The surface this binder covers on the flagellar assembly protein FliH, from a Verrucomicrobiales bacterium, is mostly helical, with leucine, valine and alanine side chains lying among glutamates and arginines. The binder is a 94-residue minibinder.

Target sequence: MVQAIDNIVTEAPLRGIRLAIGPAEALLPEESAGPTHEEQLVEQETAGHQRGRDEAAAEYEPQLAALRVELEQAKTEGANQQLQAIEETVQAQLAARLNELEAELIEFSTEAAIRLVHGLPISTGVIEAAIRETLEHCEQDAEVSVHLHPEDLKMLKSHQSELLKDSPHQRRVRYLEGKDVSRGGCLVETRCGVIDGRRETRAALLREAVSA

Starting design: GSSEEAVKLLIEFSNLLIEMLESLEKDDEDDEEDEEDKKEELKLFADFASQIDDTGENDPSVSPRFKRFLEALIRFFRVFGKDDNGDFFELEDQ

Structure prediction before any mutation:
């Protein structure tokens, strides 16, 4: 799993350690030499003593071998779990850093785009697009008033914009000079209120769309 | 992964914006070769953003924040990227 620092200490060594401590039997390590006439008794005693050692060794050696195998397997599993946890930690840190970098780049790109647009000359196409986009939010109104900067209105008239032409089958749009409307934007007055299509508002909407 | 791709695109877009801002501050004749490269990169970014906008198909690997940014940016440039002919924002035509 991801972080195994606490688990490494508690899971693997506790079972192994307890098993190794508990089952030690004391074999008869006392081997004593007997004198003379008792040498035959000592030989029988020595043989029994050696037989006891051989039987204990035969019993414990497979157990020790099995424990050594278990220990090696536990060491291997522990190392694999550590490597897996390290890999997962590195992947999570990389993802977090990329996410932070993405957010910083989005913020930078947003401000750069706004600055670029505000440094461009205001074309008739920008003025027309601003009006059209804002009017989409009031499609149901039969009559609206569009407030523009005086120079923008002058540009529309000079270019004989199609927006200024009345059509008997379209809603009526009145174009007025607005004192609170800077170049490149508009305010649209409807029966129900005012729709804000100013440049500053569009920049704020872009900033809001990218806010976390 | 997909965040890495998003970051690469954002770096390219940011560099393009910086070059365009620097071009606006200079009042000199330009390097036409540089302008073609800028237009090509911006077109690639716009095509990527348009794929997300047009299909309504969301790649789940694209973060919601990056998707919101692209949608908002496209809407922003649809207004402010127009020239006197009403054409969409193009580096080549201006």

All structures and binding effects here are computed rather than measured, and may be mistaken. Each mutant is compared with the reference, the best design so far, which is initially the starting design. Changes are always in the binder.

With Val7→Arg and Leu24→Arg, the predicted affinity for the target falls sharply. In the binder's first helix, Val7 rests against target Leu101, Glu102 and Leu105, and Leu24 against target Leu116 and Gly119. Arg7 finds no steady partner, and Arg24 only grazes target Arg115. Charged side chains probably suit these leucine-rich patches poorly, though neither change is tested alone.

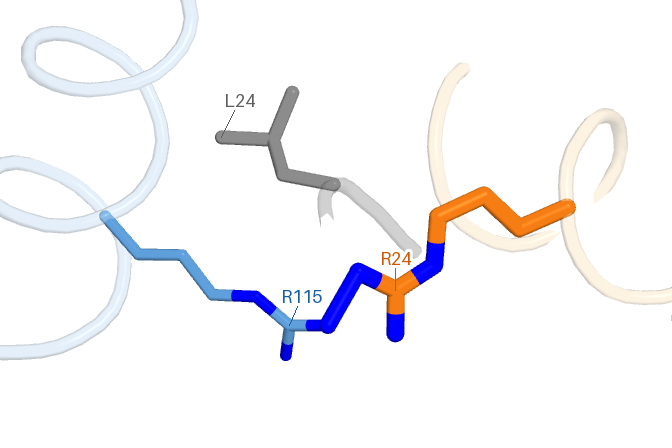
Leu24→Arg beside target Arg115, with the old side chain in gray, the new in orange and target residues in blue. These views use one predicted model apiece and draw its polar contacts as dashes; the text follows the consensus of the predictions, so the two can differ.

Phe69→Val and Val79→Ala together give a mutant predicted to bind far more loosely than the reference. In the third helix, Phe69 lies against target Ile106, Ser109 and Val210, and Val79 against target Ala129, Ala130, Glu133 and Arg202. Shrinking both plausibly removes nonpolar packing, but the mutant cannot be placed reliably on the target, so its contacts are unknown.

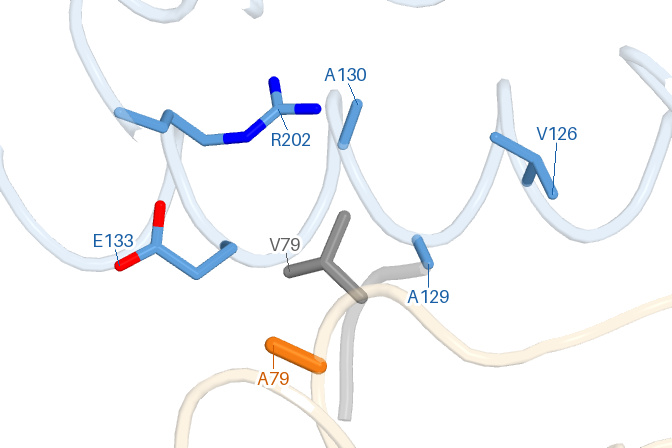
Val79→Ala with target Val126, Ala129, Ala130, Glu133 and Arg202.

Bearing Ser3→Met and Ser14→Lys, the binder is expected to bind more strongly. In the first helix, Ser3 only brushes target Leu98, whereas Met3 settles on target Leu94 and Ala95. Position 14 stays against target Phe108 and trades a hydrogen bond to target Ser109 for a salt bridge with target Glu104. The added nonpolar contact, the charge pair or both may be responsible. This mutant becomes the reference.

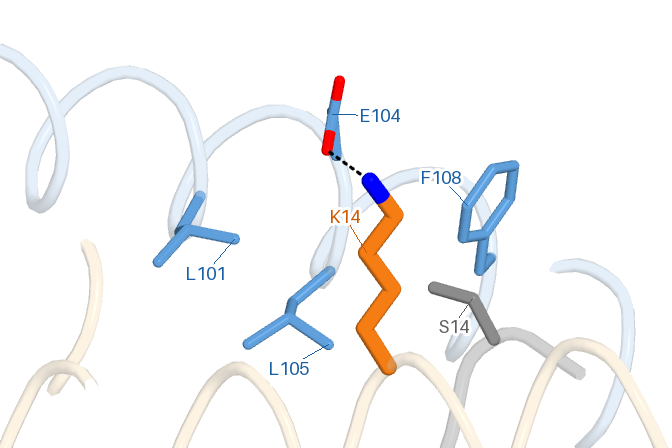
Ser14→Lys with target Leu101, Glu104, Leu105 and Phe108.

A mutant with Leu21→Phe and Gly81→Leu is predicted to come out behind the reference. Leu21, in the first helix, touches target Phe108, Glu111 and Ala112, and the phenylalanine keeps only Ala112, suggesting that a rigid ring fits less well. Position 81, in the third helix, has no steady target contact before or after.

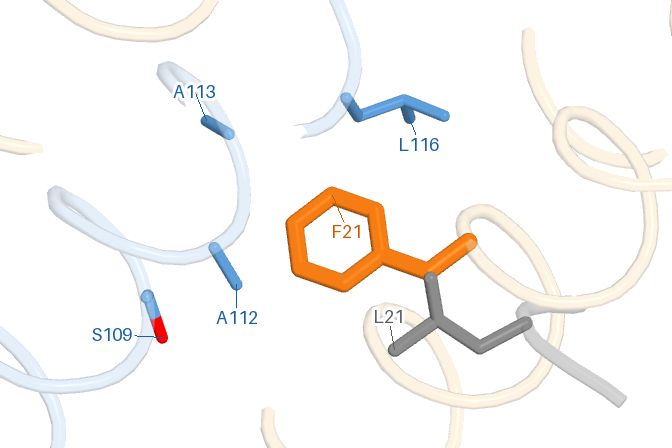
Leu21→Phe with target Ser109, Ala112, Ala113 and Leu116.

If Glu41→Asn and Lys82→Gly are introduced, the computed verdict is impaired binding. The binder's loop residue Lys82 lies along target Gly125 and Ala129 while its backbone hydrogen-bonds to target Ser123. Glycine retains only a faint touch on Gly125, perhaps because it lacks a side chain and loosens the loop. In the second helix, position 41 loses a marginal contact with target Leu116.

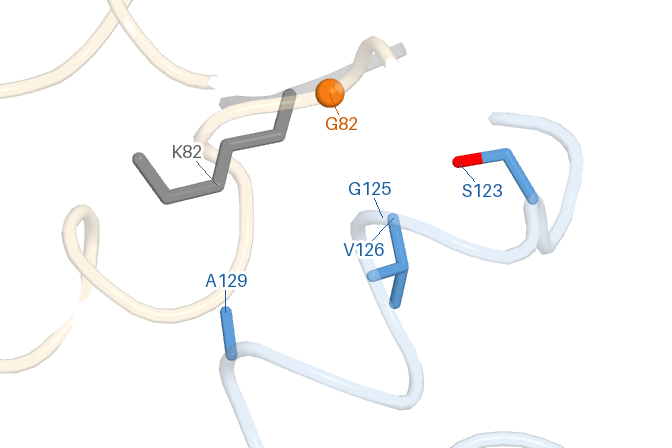
Lys82→Gly with target Ser123, Gly125, Val126 and Ala129.

With Glu4→Asp and Arg78→Gln, the modelled affinity drops. Glu4, in the first helix, leans on target Leu94, which the shorter aspartate no longer holds. Position 78, in the third helix, skims target Ala129 either way. Lost reach may contribute, but these small differences explain little.

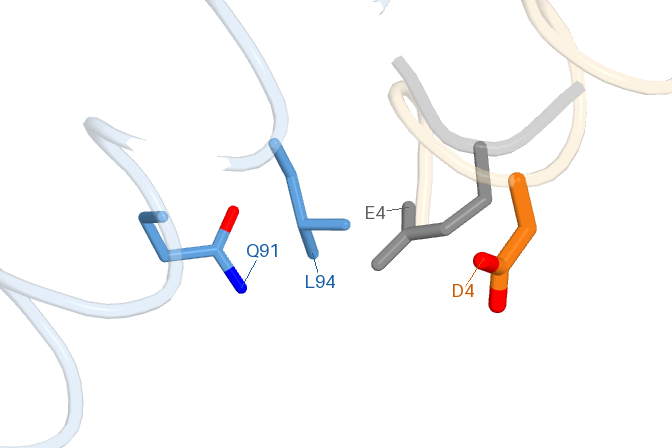
Glu4→Asp with target Gln91 and Leu94.

Glu25→Trp and Arg65→Met yield a binder predicted to be looser than the reference. In the third helix, position 65 moves from target Ile106 to target Val210 and gives up a side chain able to donate hydrogen bonds, which may matter. In the first helix, Trp25 merely grazes target Arg115, as the glutamate does, so its bulk adds no packing.

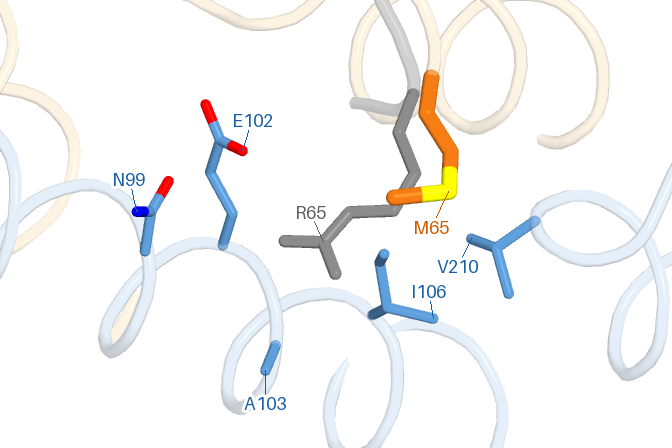
Arg65→Met with target Glu102, Ile106 and Val210.

Bearing Leu21→Phe and Phe80→Asp, the binder is expected to bind less strongly. Phe80, in the third helix, nestles among target Val117, Val126, Arg199 and Arg202. Aspartate keeps Val117 and forms a salt bridge with Arg202, which apparently does not replace the ring's broad packing. Binder Phe21 again misses target Glu111, and Lys14 loses its salt bridge, so the cost may be shared.

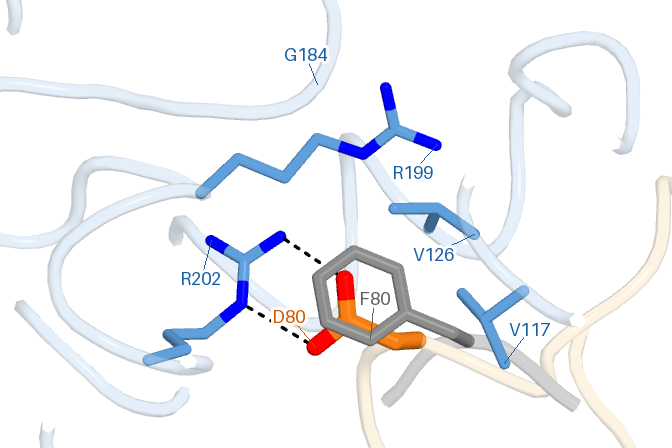
Phe80→Asp with target Val117, Val126, Arg199 and Arg202.

If Phe45→Leu and Asp83→Ile are tested, the mutant is predicted to trail the reference. Phe45 reaches from the second helix to target Ser109, Ala112 and Ala113, whereas leucine only brushes target Leu116. Loop position 83 loses light contacts with target Ser123 and Gly125. The binder also shifts and its Met3 leaves target Leu94 and Ala95, so the ring may help seat the whole design.

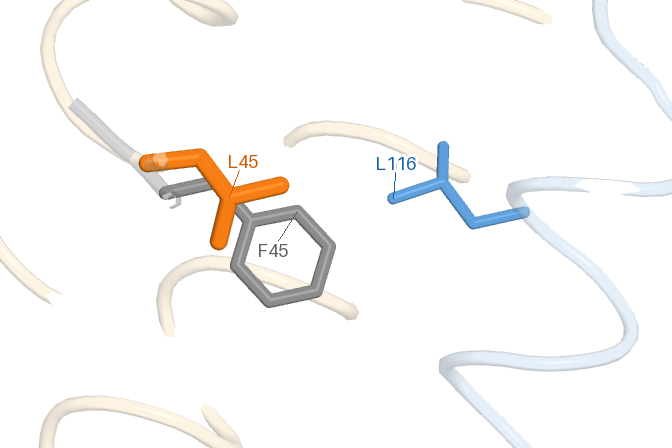
Phe45→Leu with target Leu116.

When Ala6→Tyr and Arg75→Lys are introduced, the computed verdict is improved binding. In the first helix, position 6 exchanges a faint touch on target Leu98 for one on target Glu102. In the third, position 75 remains just within reach of target Glu133. Some packing is even lost, including that of binder Glu4 on target Leu94, so the contacts do not explain the gain. Both changes enter the reference.

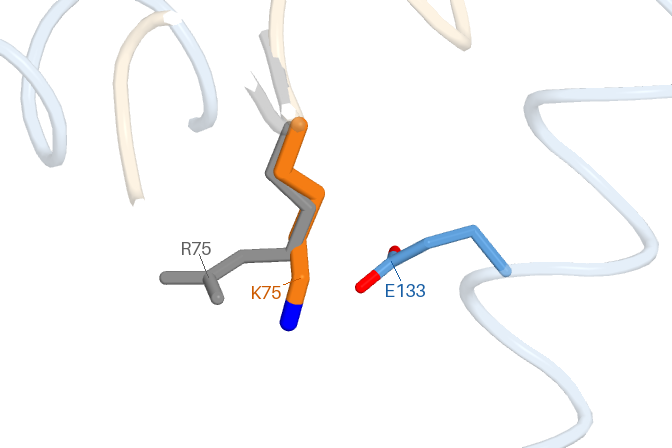
Arg75→Lys with target Glu133.

With Leu24→Tyr and Arg68→Thr, the predicted affinity stays about where it is. Tyr24 lies against target Arg115 and Leu116 as the leucine does, though without the backbone hydrogen bond to Arg115. In the third helix, position 68 gives up only a glancing contact with target Ala212. The preserved packing may account for the tie, and neither change is kept.

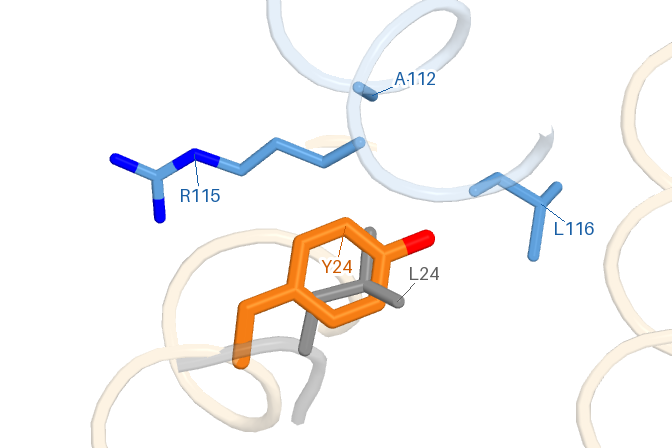
Leu24→Tyr with target Ala112, Arg115 and Leu116.

Arg65→Gln and Phe69→Tyr produce a binder modelled as about as tight as the reference. Tyr69 keeps its ring against target Ile106 and Leu206 and adds hydrogen bonds to target Ser109 and Thr110. Gln65 leaves Ile106 to hydrogen-bond with the backbone of target Val210. Such bonds replace bonds to water, which may be why no net gain appears. The reference stands.

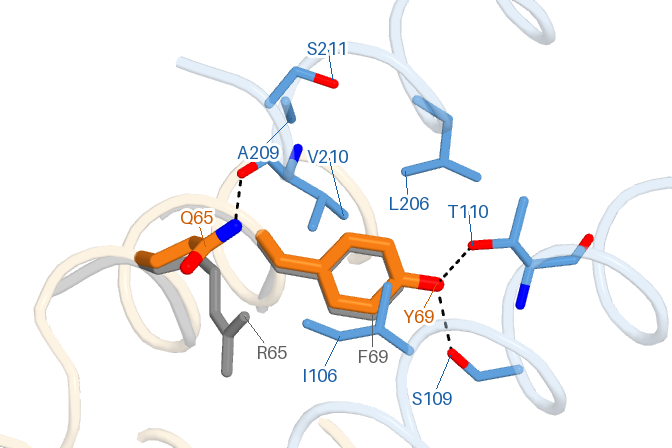
Phe69→Tyr and Arg65→Gln with target Ile106, Ser109, Thr110, Leu206 and Val210.

Carrying Leu73→Ile and Phe88→Asn, the binder is predicted to bind more weakly. Ile73, in the third helix, stays on target Leu206 and adds target Ala113, while loop position 88 has no lasting target contact in either form. The contacts leave the loss unexplained, though isoleucine's lower preference for helices could play a part.

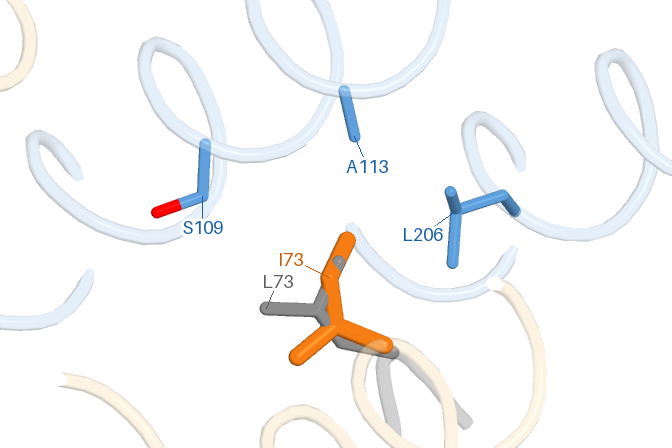
Leu73→Ile with target Ser109, Ala113 and Leu206.

A mutant with Phe80→Pro and Lys82→Gly is expected to finish far behind the reference. Pro80 holds target Val117 but loses Val126, Arg199 and Arg202. Gly82 loses the hydrogen bond to target Ser123 and scarcely reaches target Gly125 and Ala129. Proline also tends to disrupt helices, so the pair probably strips away packing and unsettles the backbone together.

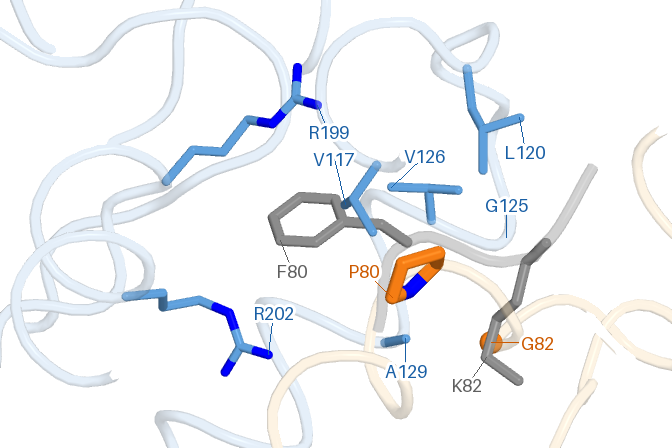
Phe80→Pro and Lys82→Gly with target Val117, Gly125, Val126, Ala129, Arg199 and Arg202.

If Met20→Ile and Ala72→Lys are introduced, the prediction is an improvement in binding. Ile20, in the first helix, rests on target Leu116 as methionine does, and Lys72, in the third, grazes target Leu206 as alanine does. Elsewhere, binder Arg65 gains hydrogen bonds to the backbone of target Ala209 and Val210, and binder Phe76 gains contact with target Ile114. The benefit may therefore be indirect. Both changes are kept.

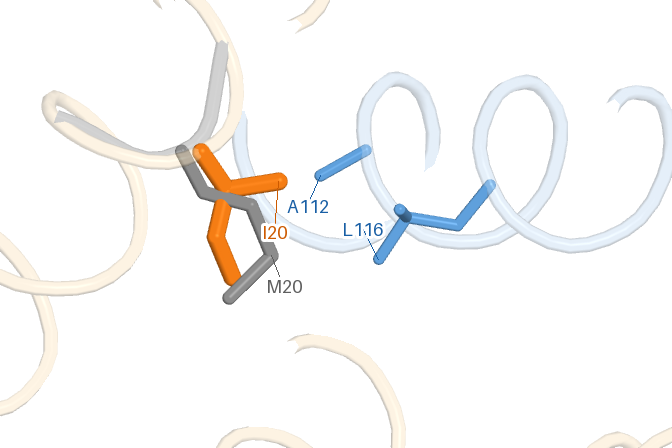
Met20→Ile with target Ala112 and Leu116.

This mutant is the best design overall, predicted to bind far better than the start and with a confidently modelled interface. It carries Ser3→Met, Ala6→Tyr, Ser14→Lys, Met20→Ile, Ala72→Lys and Arg75→Lys.

Final design: GSMEEYVKLLIEFKNLLIEILESLEKDDEDDEEDEEDKKEELKLFADFASQIDDTGENDPSVSPRFKRFLEKLIKFFRVFGKDDNGDFFELEDQ

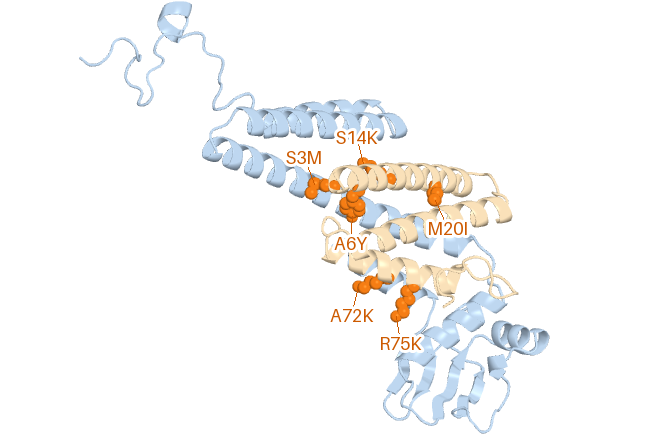
The final complex, with the target in pale blue, the binder in pale orange and side chains that differ from the start as orange spheres.

For this target, the predictions favor a broad nonpolar face. Binder Leu10, Phe13, Leu17, Ile20, Leu21 and Leu24 follow the target helix from Leu101 to Leu116, joined by Phe45 from the second helix. Binder Phe69, Leu73, Phe76, Val79 and Phe80 cover target Ile106, Val117, Val126, Ala129 and Leu206. Rings appear preferred at binder positions 45, 69 and 80 and leucine at 21, while tyrosine seems tolerated at 24 and 69.

Around that face, the favored design sets Met3 on target Leu94 and gives polar groups matching partners: Lys14 with target Glu104, Lys75 with target Glu133, Tyr6 with target Glu102, and Arg65 with the target backbone at Ala209 and Val210. The predictions argue against putting charges in place of nonpolar contacts at binder positions 7, 24 and 80, shrinking the aromatic side chains, and using proline at 80 or glycine at 82. Because the changes come in pairs, each single-position preference remains an inference.